The target was a histidine kinase/HSP90-like ATPase domain-containing protein from Streptomyces.

Target sequence: MRIAAPLKARDARAEVSRLLAGVAGERCVNDALLVVSELISNADRHGGGLREFAAGVEDGHLWLEVADHSEVLPESAAHDPLVPGGFGWSLVRRLSAEARIRPWTAGDGPGKTIVVSLRLE

Starting nanobody (VHH), numbered sequentially: EVQLVESGGGLVQPGGSLTLSCAASGSKSRINFMAWYRQAPGKKRELVAGITRRGFTRYMDSVKGRFTISRDNAKNSVYLQMNSLRAEDTAVYYCAAELMVPIDEDGENIYWGQGTLVTVSS

Modelled complex:
């Protein structure tokens, strides 16, 4: 597990690759790397920047946590299946087994943590 | 179904310390967020501190630097170390736990303990 800020998407993908080496198949690794990239891109484009990133393997799942600086939920075209080129939140939802988004309105200022789990195969 | 059991509340003098504990049981559901909330008489319940499964923490301003939240995932337990207690910290403290849900479900899945009283008396 690694916590680093500022963190580039490349560094997060490398860490996840390392965590999954020998634990998950190639397709699972590729799916995980895609989810990592989308979560960090969402934090950068819509979340006011990445606050924290963590990954870990637990109970046959990869857990990913991404914290940013915005309480705004990752709004995707969840209500419109025709949104072209949408790999954002829709992709994350399709590739993940479980997810929660927890806005934080405590004294550290606005932000949210997106947590997803991916089943390891 | 998750059951949350708090302990560690009590009467303490200003400047003193207490450790609150909360254990989750009864479900194999995966617990994501755990937190301590508090409610003083005549006031709304407020988030004191929260912690995610991977250890990201948030604190309300008035307790930052004095309180520390931690968790033990193997025991599904969360702890609140309260130092430098003040009269305004007097409240019923509630443990809360949020469960992960399948990706296509939304809505709240938060469970609450019965509460433990902390009294800071000068």
């Amino acid at each position: 597990m690694r916590i680093a800020a500022p963190l580039k998407a490349r560094d997060a993908r490398a860490e996840v690759s390392r965590l999954l080496a020998g634990v998950a198949g190639e397709r699972c690794v590729n799916d995980a790397l895609l989810v990592v990239s989308e979560l960090i891109s969402n934090a950068d484009r819509h979340g006011g920047g990445l606050r924290e990133f963590a990954a870990g393997v637990e109970d046959g799942h990869l857990w990913l946590e991404v914290a940013d600086h915005s309480e705004v939920l990752p709004e995707s075209a969840a209500h419109d299946p025709l949104v072209p080129g949408g790999f954002g939140w829709s992709l994350v939802r399709r590739l993940s087994a479980e997810a929660r988004i927890r806005p934080w309105t405590a004294g550290d200022g606005p932000g949210k943590t997106i947590v997803v789990s991916l089943r390891l195969e | 179904e998750v059951q949350l059991v708090e302990s560690g509340g009590g009467l303490v003098q200003p400047g003193g310390s207490l450790t609150l504990s909360c254990a989750a049981s009864g479900s194999k559901s995966r617990i994501n967020f755990m937190a301590w909330y508090r409610q003083a008489p005549g006031k709304k319940r407020e988030l004191v501190a929260g912690i995610t499964r991977r250890g990201f923490t948030r604190y309300m301003d008035s307790v930052k630097g004095r309180f520390t939240i931690s968790r033990d995932n193997a025991k599904n337990s969360v702890y609140l170390q309260m130092n430098s207690l003040r009269a305004e910290d007097t409240a019923v403290y509630y443990c809360a736990a949020e469960l992960m849900v399948p990706i296509d479900e939304d809505g709240e899945n938060i469970y609450w303990g019965q509460g433990t009283l902390v009294t800071v008396s000068s």

All structures and binding effects described here were predicted by computation, not measured in a laboratory.

## Mutant 1: Arg58Val

In the binder's CDR2, Arg58 formed a salt bridge with target Asp108, lay against Trp104 and Ala106, and hydrogen-bonded to the backbone of Trp104 and Gly109. Replacing it with valine decreased predicted affinity. Val58 touched only target Trp104. Losing the polar contacts probably outweighed any relief from removing a positive charge near target Arg51.

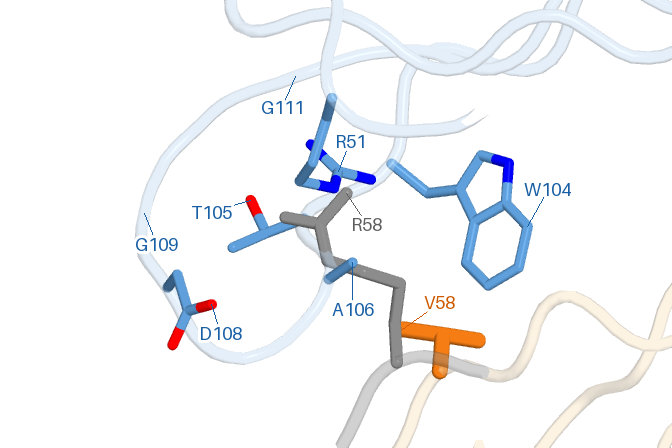
Arg58Val, with the old side chain gray, the new one orange and target residues, including Arg51, Trp104 and Asp108, blue. Here and below, any dashes link polar atoms that lie close in one sampled model; a bond that most other predictions lack is treated as absent in the text.

## Mutant 2: Arg30Tyr

Arg30 in CDR1 paired with target Glu98, hydrogen-bonded to His61 and rested on Trp63. With tyrosine there, predicted affinity decreased sharply. The mutant could not be placed reliably on the target, so its contacts were unknown, although a neutral ring could not have kept the salt bridge.

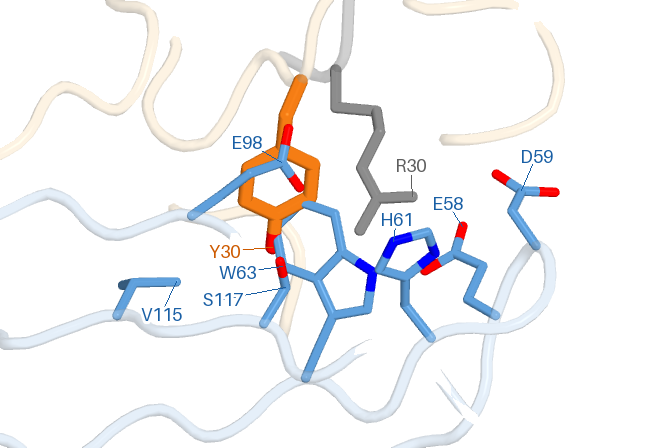
Arg30Tyr laid onto the parent's pose, near target His61, Trp63 and Glu98.

## Mutant 3: Leu99His

Leu99 in CDR3 only grazed target Arg100. Histidine left predicted affinity essentially unchanged and was not kept. It made the same marginal contact, suggesting that this side chain contributed little. A new salt bridge between binder Asp104 and target Arg93 brought no evident benefit.

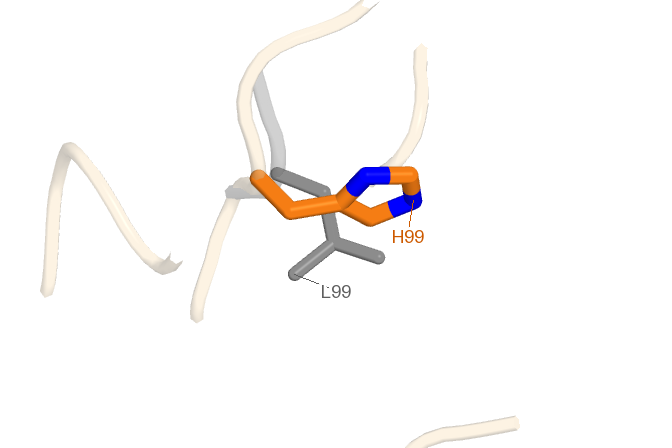
Leu99His, with no target residue close enough to be drawn.

## Mutant 4: Glu108Asp

This substitution shortened an acidic CDR3 residue that was just within reach of target Arg100. Predicted affinity stayed about the same, and the parent sequence was retained. Asp108 formed a salt bridge with that arginine, so the contacts alone did not explain the lack of gain.

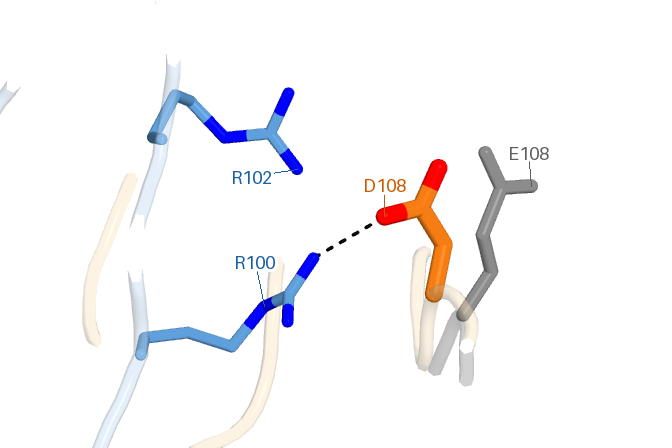
Glu108Asp beside target Arg100 and Arg102.

## Mutant 5: Arg30Lys, Thr52Ser, Tyr59Gly

Binder Arg30 engaged target His61, Trp63 and Glu98. In CDR2, Thr52 hydrogen-bonded to target Glu65, and Tyr59 shared a backbone hydrogen bond with target Gly107. Together the substitutions caused a large decrease in predicted affinity, and no dependable binding mode emerged. Lysine and serine were conservative replacements, whereas glycine may have loosened CDR2, but none was tested separately.

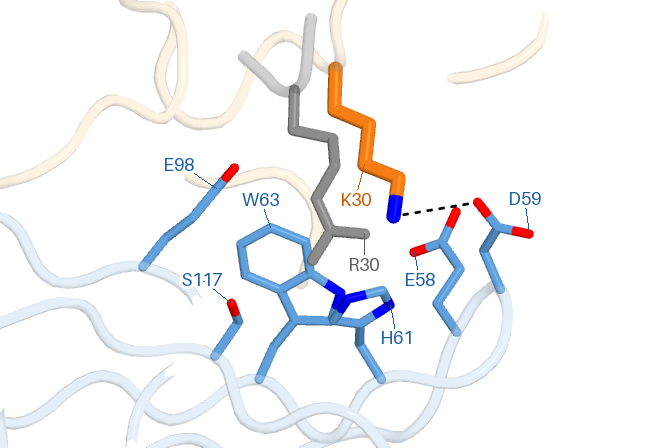
Arg30Lys with target His61, Trp63 and Glu98.

## Mutant 6: Gly55Thr, Phe56Tyr, Gly107Ala

In CDR2, Gly55 brushed target Glu65, while Phe56 covered a strand surface including Glu52, Ala54, Ala67 and Thr113. The backbone of binder Gly107, in CDR3, hydrogen-bonded to target Arg100. Predicted affinity decreased steeply for the combination. The modelled complex was too uncertain to interpret. Replacing glycines could have strained the loops, though the added tyrosine hydroxyl could also have contributed.

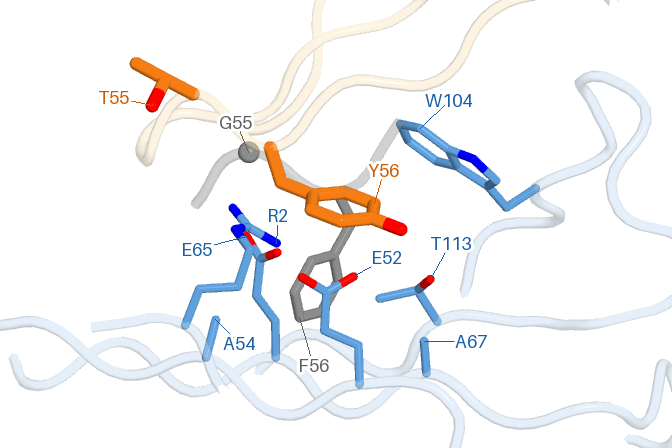
Phe56Tyr and Gly55Thr with target Arg2, Glu52, Ala54 and Glu65.

## Mutant 7: Asp106Trp

Asp106 in CDR3 had no consistent contact with the target. Substituting tryptophan greatly decreased predicted affinity and left the binder's position uncertain. No lost contact accounted for this. The aspartate may have supported the loop's shape, or the bulky indole may have lacked room.

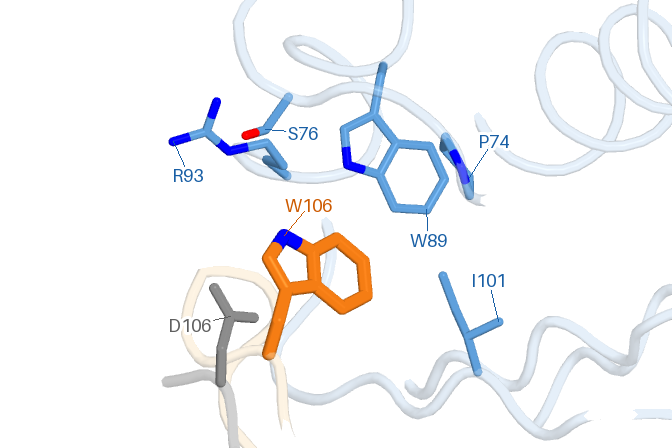
Asp106Trp with target Pro74, Trp89 and Arg93.

## Mutant 8: Asn32Glu, Phe56Ile, Glu98Arg

Asn32 in CDR1 touched target Val115, and binder Phe56 lay over the strands around target Ala54. Glu98 in CDR3 formed salt bridges with target Arg100 and Arg102. A large decrease in predicted affinity followed, with no trustworthy model of the complex. Placing an arginine opposite the target's arginines was a plausible cause, but the mutant did not isolate it.

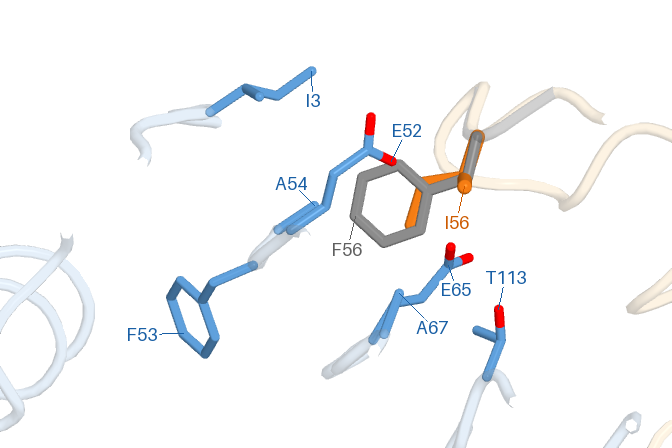
Phe56Ile laid onto the parent's pose, near target Glu52, Ala54, Glu65 and Ala67.

## Mutant 9: Gly55His

Binder Gly55 made only glancing contact with target Glu65. Histidine had no appreciable effect on predicted affinity and was not carried forward. His55 just reached target Arg2, and binder Arg58 came to rest against target Arg51. The position apparently had room for a side chain but offered it little to hold.

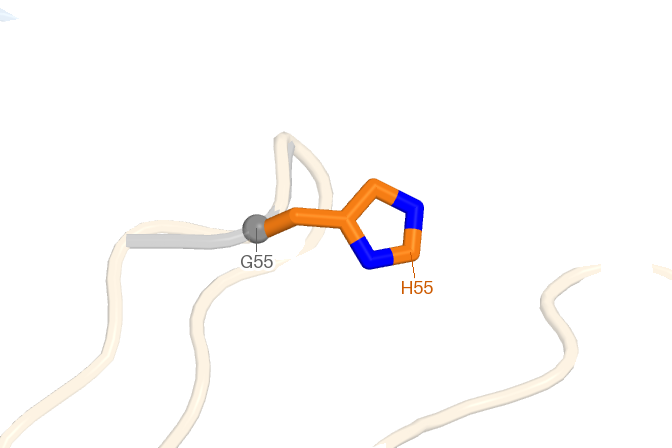
Gly55His, with no target residue near enough to show.

## Mutant 10: Arg54Phe

Arg54 in CDR2 formed a salt bridge with target Glu58, lay against Ala54 and Glu65, and hydrogen-bonded to Glu65 through its backbone. Phenylalanine increased predicted affinity greatly, and this mutant became the parent sequence.

The ring settled across target Arg2, Ala54, Ala55, Gly56, Trp63 and Glu65, and the residue's backbone now bonded to Arg2. Small strand residues beside a tryptophan can leave a shallow, largely nonpolar surface. Covering it with a flat ring was probably worth more than the lost salt bridge.

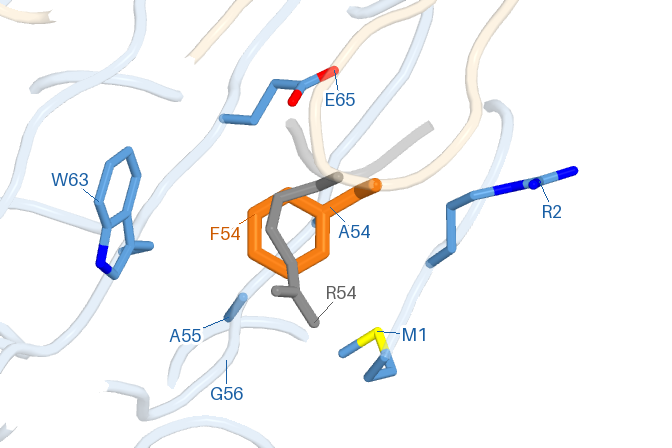
Arg54Phe with target Arg2, Ala54, Ala55, Gly56 and Trp63.

## Mutant 11: Ser29His, Phe54Trp, Arg58Tyr

Ser29 in CDR1 skimmed target Asp59 and Trp63, and binder Phe54 occupied the patch around target Gly56. In this parent, binder Arg58 touched target Arg51 and Trp104 and paired with Glu52. Changing all three decreased predicted affinity substantially, and no well-defined complex resulted. Tryptophan might have been too large for the patch, but its effect could not be separated from the others.

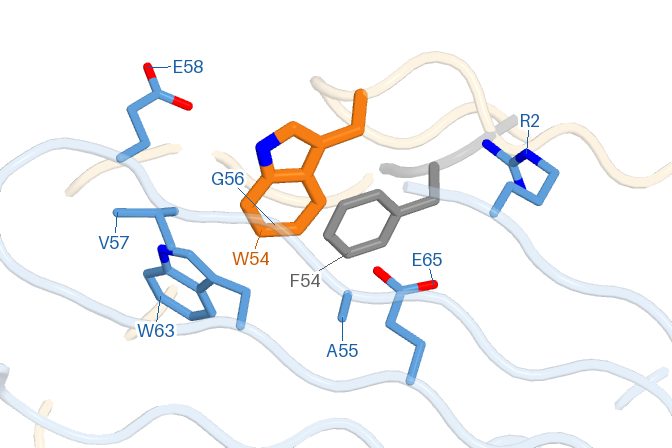
Phe54Trp with target Gly56, Glu58, Trp63 and Glu65.

## Mutant 12: Met100Leu

Met100 in CDR3 nestled among target Trp63, Glu98, Ala99, Arg100, Val115 and Val116. Predicted affinity decreased with leucine. Leu100 kept most of those neighbors but no longer reached Val116. Binder Phe54 also lost its hydrogen bond to target Arg2, and binder Asp104 its salt bridge to target Arg93. The longer, unbranched methionine probably fitted the site more fully.

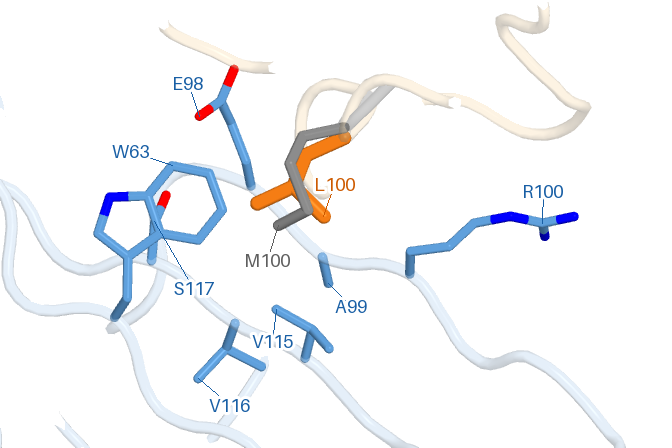
Met100Leu among target Trp63, Glu98, Val115 and Val116.

## Mutant 13: Asn109Pro

Asn109 in CDR3 made no lasting contact with the target. With proline, predicted affinity held roughly steady, so the parent sequence stayed as it was. Pro109 leaned on target Arg100, while the bond from binder Phe54 to target Arg2 disappeared. The loop seemed to tolerate a more rigid backbone without benefiting from it.

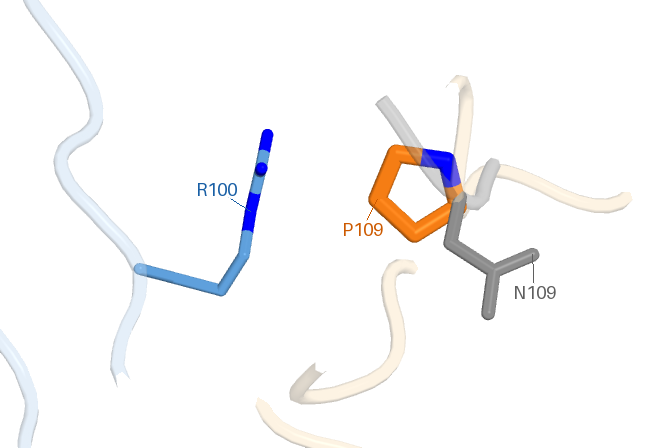
Asn109Pro beside target Arg100.

## Mutant 14: Phe56Ile

In the parent, binder Phe56 contacted target Arg2, Glu52, Phe53, Ala54 and Glu65. Isoleucine increased predicted affinity and joined Phe54 in the parent sequence.

Ile56 gave up target Phe53 and picked up Ala67. The backbones of binder Arg53 and Phe54 gained hydrogen bonds to target Glu65, although Phe54 lost its bond to target Arg2 and its contact with Ala54. A smaller hydrophobic side chain may have let CDR2 sit better on the strands. This also cast suspicion on the other substitutions in mutant 8, though that mutant had a different parent.

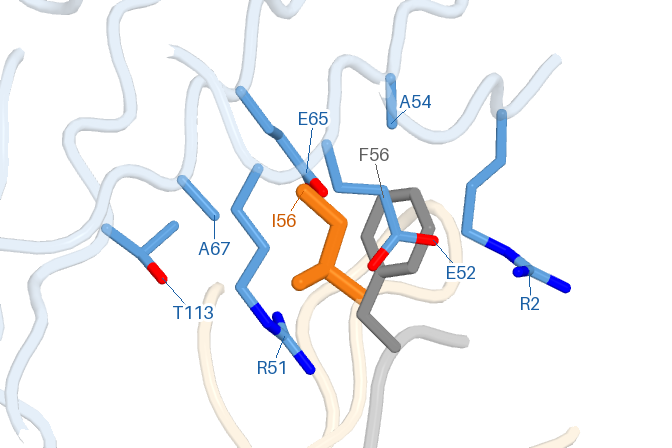
Phe56Ile with target Arg2, Glu52, Ala54, Glu65 and Ala67.

## Mutant 15: Asn32Tyr, Ile103Val, Asn109Pro

Binder Asn32 touched only target Val115, and binder Asn109 had no steady partner. Ile103 in CDR3 lay along the target's helical Arg93 and Ser96 through Ala99, sharing a backbone hydrogen bond with Ala97. Predicted affinity increased, and all three substitutions entered the parent sequence.

Tyr32 spanned target Trp63, Arg100, Arg102 and Val115. Binder Val103 lost contact with target Ala99 but kept the Ala97 bond and added a backbone hydrogen bond to Arg93. Pro109 scarcely reached target Arg100, and framework Tyr37 gained a hydrogen bond to target Arg102. The broader coverage by Tyr32 was a plausible explanation, since aromatic rings pack well against tryptophan and arginine. However, only the proline had been tested alone, with no clear effect.

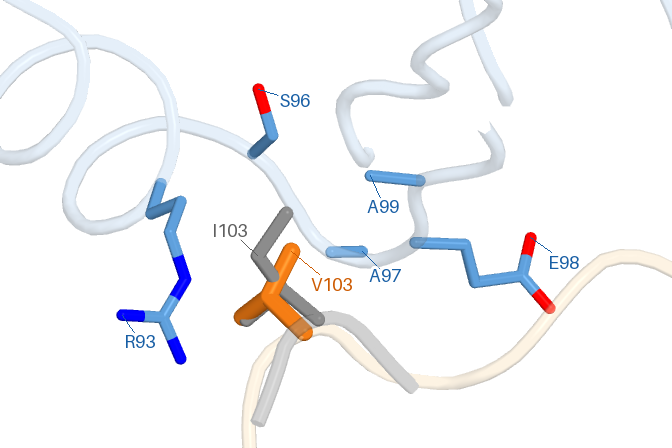
Ile103Val with target Arg93, Ser96, Ala97 and Glu98.

## Mutant 16: Met100Thr

Binder Met100 still filled the site bounded by target Trp63, Glu98 through Arg100, Val115 and Val116. Threonine brought a decrease in predicted affinity. It hydrogen-bonded to target Glu98 but otherwise touched only Trp63, and binder Arg30 lost its salt bridge to that glutamate. The new bond apparently could not compensate for the lost nonpolar packing.

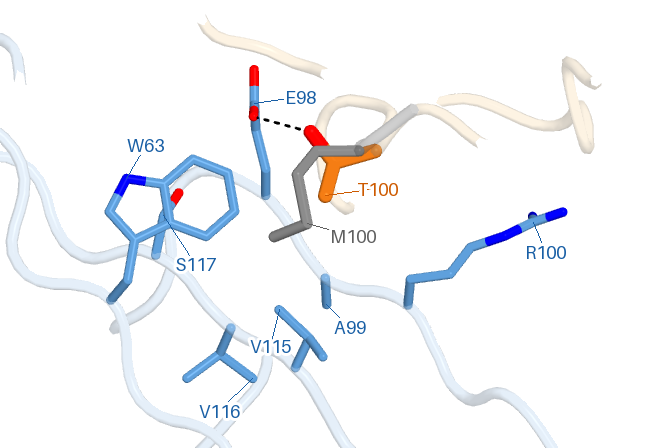
Met100Thr among target Trp63, Glu98, Val115 and Val116.

## Mutant 17: Met100Arg

Arginine replaced the same methionine, which had reached past target Trp63 to Val115 and Val116. The decrease in predicted affinity was large. The new side chain touched Trp63 and paired with target Glu98 but left the valines. Binder Arg30 lost its own bridge to that glutamate, and Tyr32 lost contact with target Arg100 and Arg102. The charge probably displaced an existing pair while leaving the hydrophobic site unfilled.

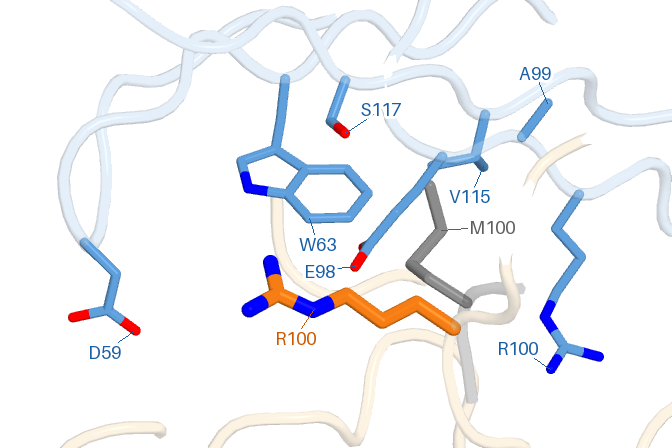
Met100Arg with target Trp63, Glu98, Arg100 and Val115.

## Mutant 18: Arg58Tyr, Glu98Gln, Val103Arg

Binder Arg58 rested on target Trp104 and bonded to the backbone of Ala106 and Gly109. Binder Glu98 paired with target Arg100 and Arg102, and binder Val103 sat against target Arg93 and Ser96 through Glu98. Predicted affinity decreased sharply.

Tyr58 hydrogen-bonded to target Thr113, Gln98 made only a hydrogen bond to target Arg102, and Arg103 exchanged packing for bonds to the target backbone at Arg93 and Ser96. The backbone bond between binder Val101 and target Ala99 also disappeared. The new hydrogen bonds probably did not replace the lost salt bridges and packing, though no single substitution could be blamed.

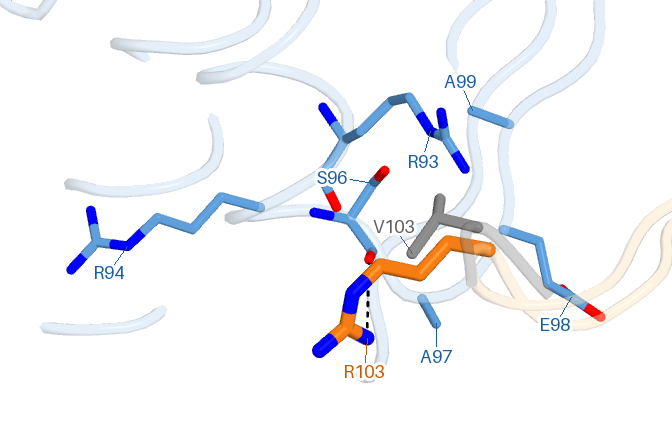
Val103Arg with target Arg93, Ser96 and Ala97.

## What the predictions favored

Mutant 15 was the best design overall, with predicted affinity far above that of the start. It carried Asn32Tyr, Arg54Phe, Phe56Ile, Ile103Val and Asn109Pro.

Final sequence: EVQLVESGGGLVQPGGSLTLSCAASGSKSRIYFMAWYRQAPGKKRELVAGITRFGITRYMDSVKGRFTISRDNAKNSVYLQMNSLRAEDTAVYYCAAELMVPVDEDGEPIYWGQGTLVTVSS

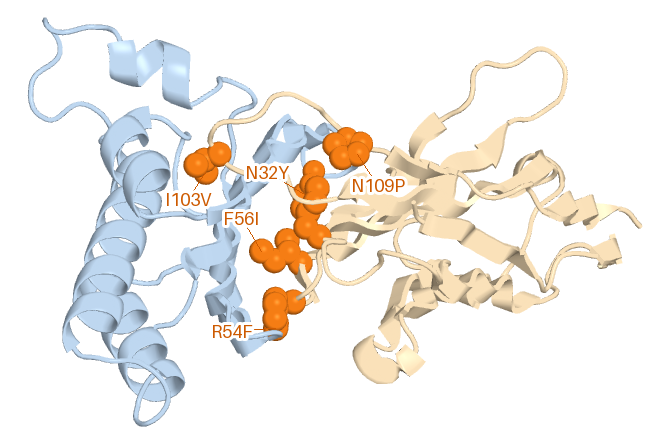
The final complex, with the target pale blue, the binder pale orange and side chains that differ from the start as orange spheres.

The predictions favored well-fitted hydrophobic side chains across the target's strands. The clearest evidence supported phenylalanine at binder position 54 over target Gly56 and Trp63, isoleucine at 56 beside target Ala54 and Ala67, and methionine at 100 reaching target Val115 and Val116. Binder Tyr32 and Val103 were supported only in combination.

Around this core, the favored design kept complementary polar contacts: binder Arg30 with target Glu98, binder Arg53 with target Glu58 and Asp59, binder Arg58 with the loop after target Trp104, and binder Glu98 with target Arg100 and Arg102. Of these, only positions 30 and 58 were tested singly. The CDR3 backbone at 101 and 103 also paired with target Ala99 and Ala97.

The predictions argued against shorter or charged replacements for binder Met100, valine at 58, tyrosine at 30 and tryptophan at 106, and less certainly against removing the negative charge at 98. The single substitutions tried at peripheral binder positions 55, 99, 108 and 109 made little predicted difference.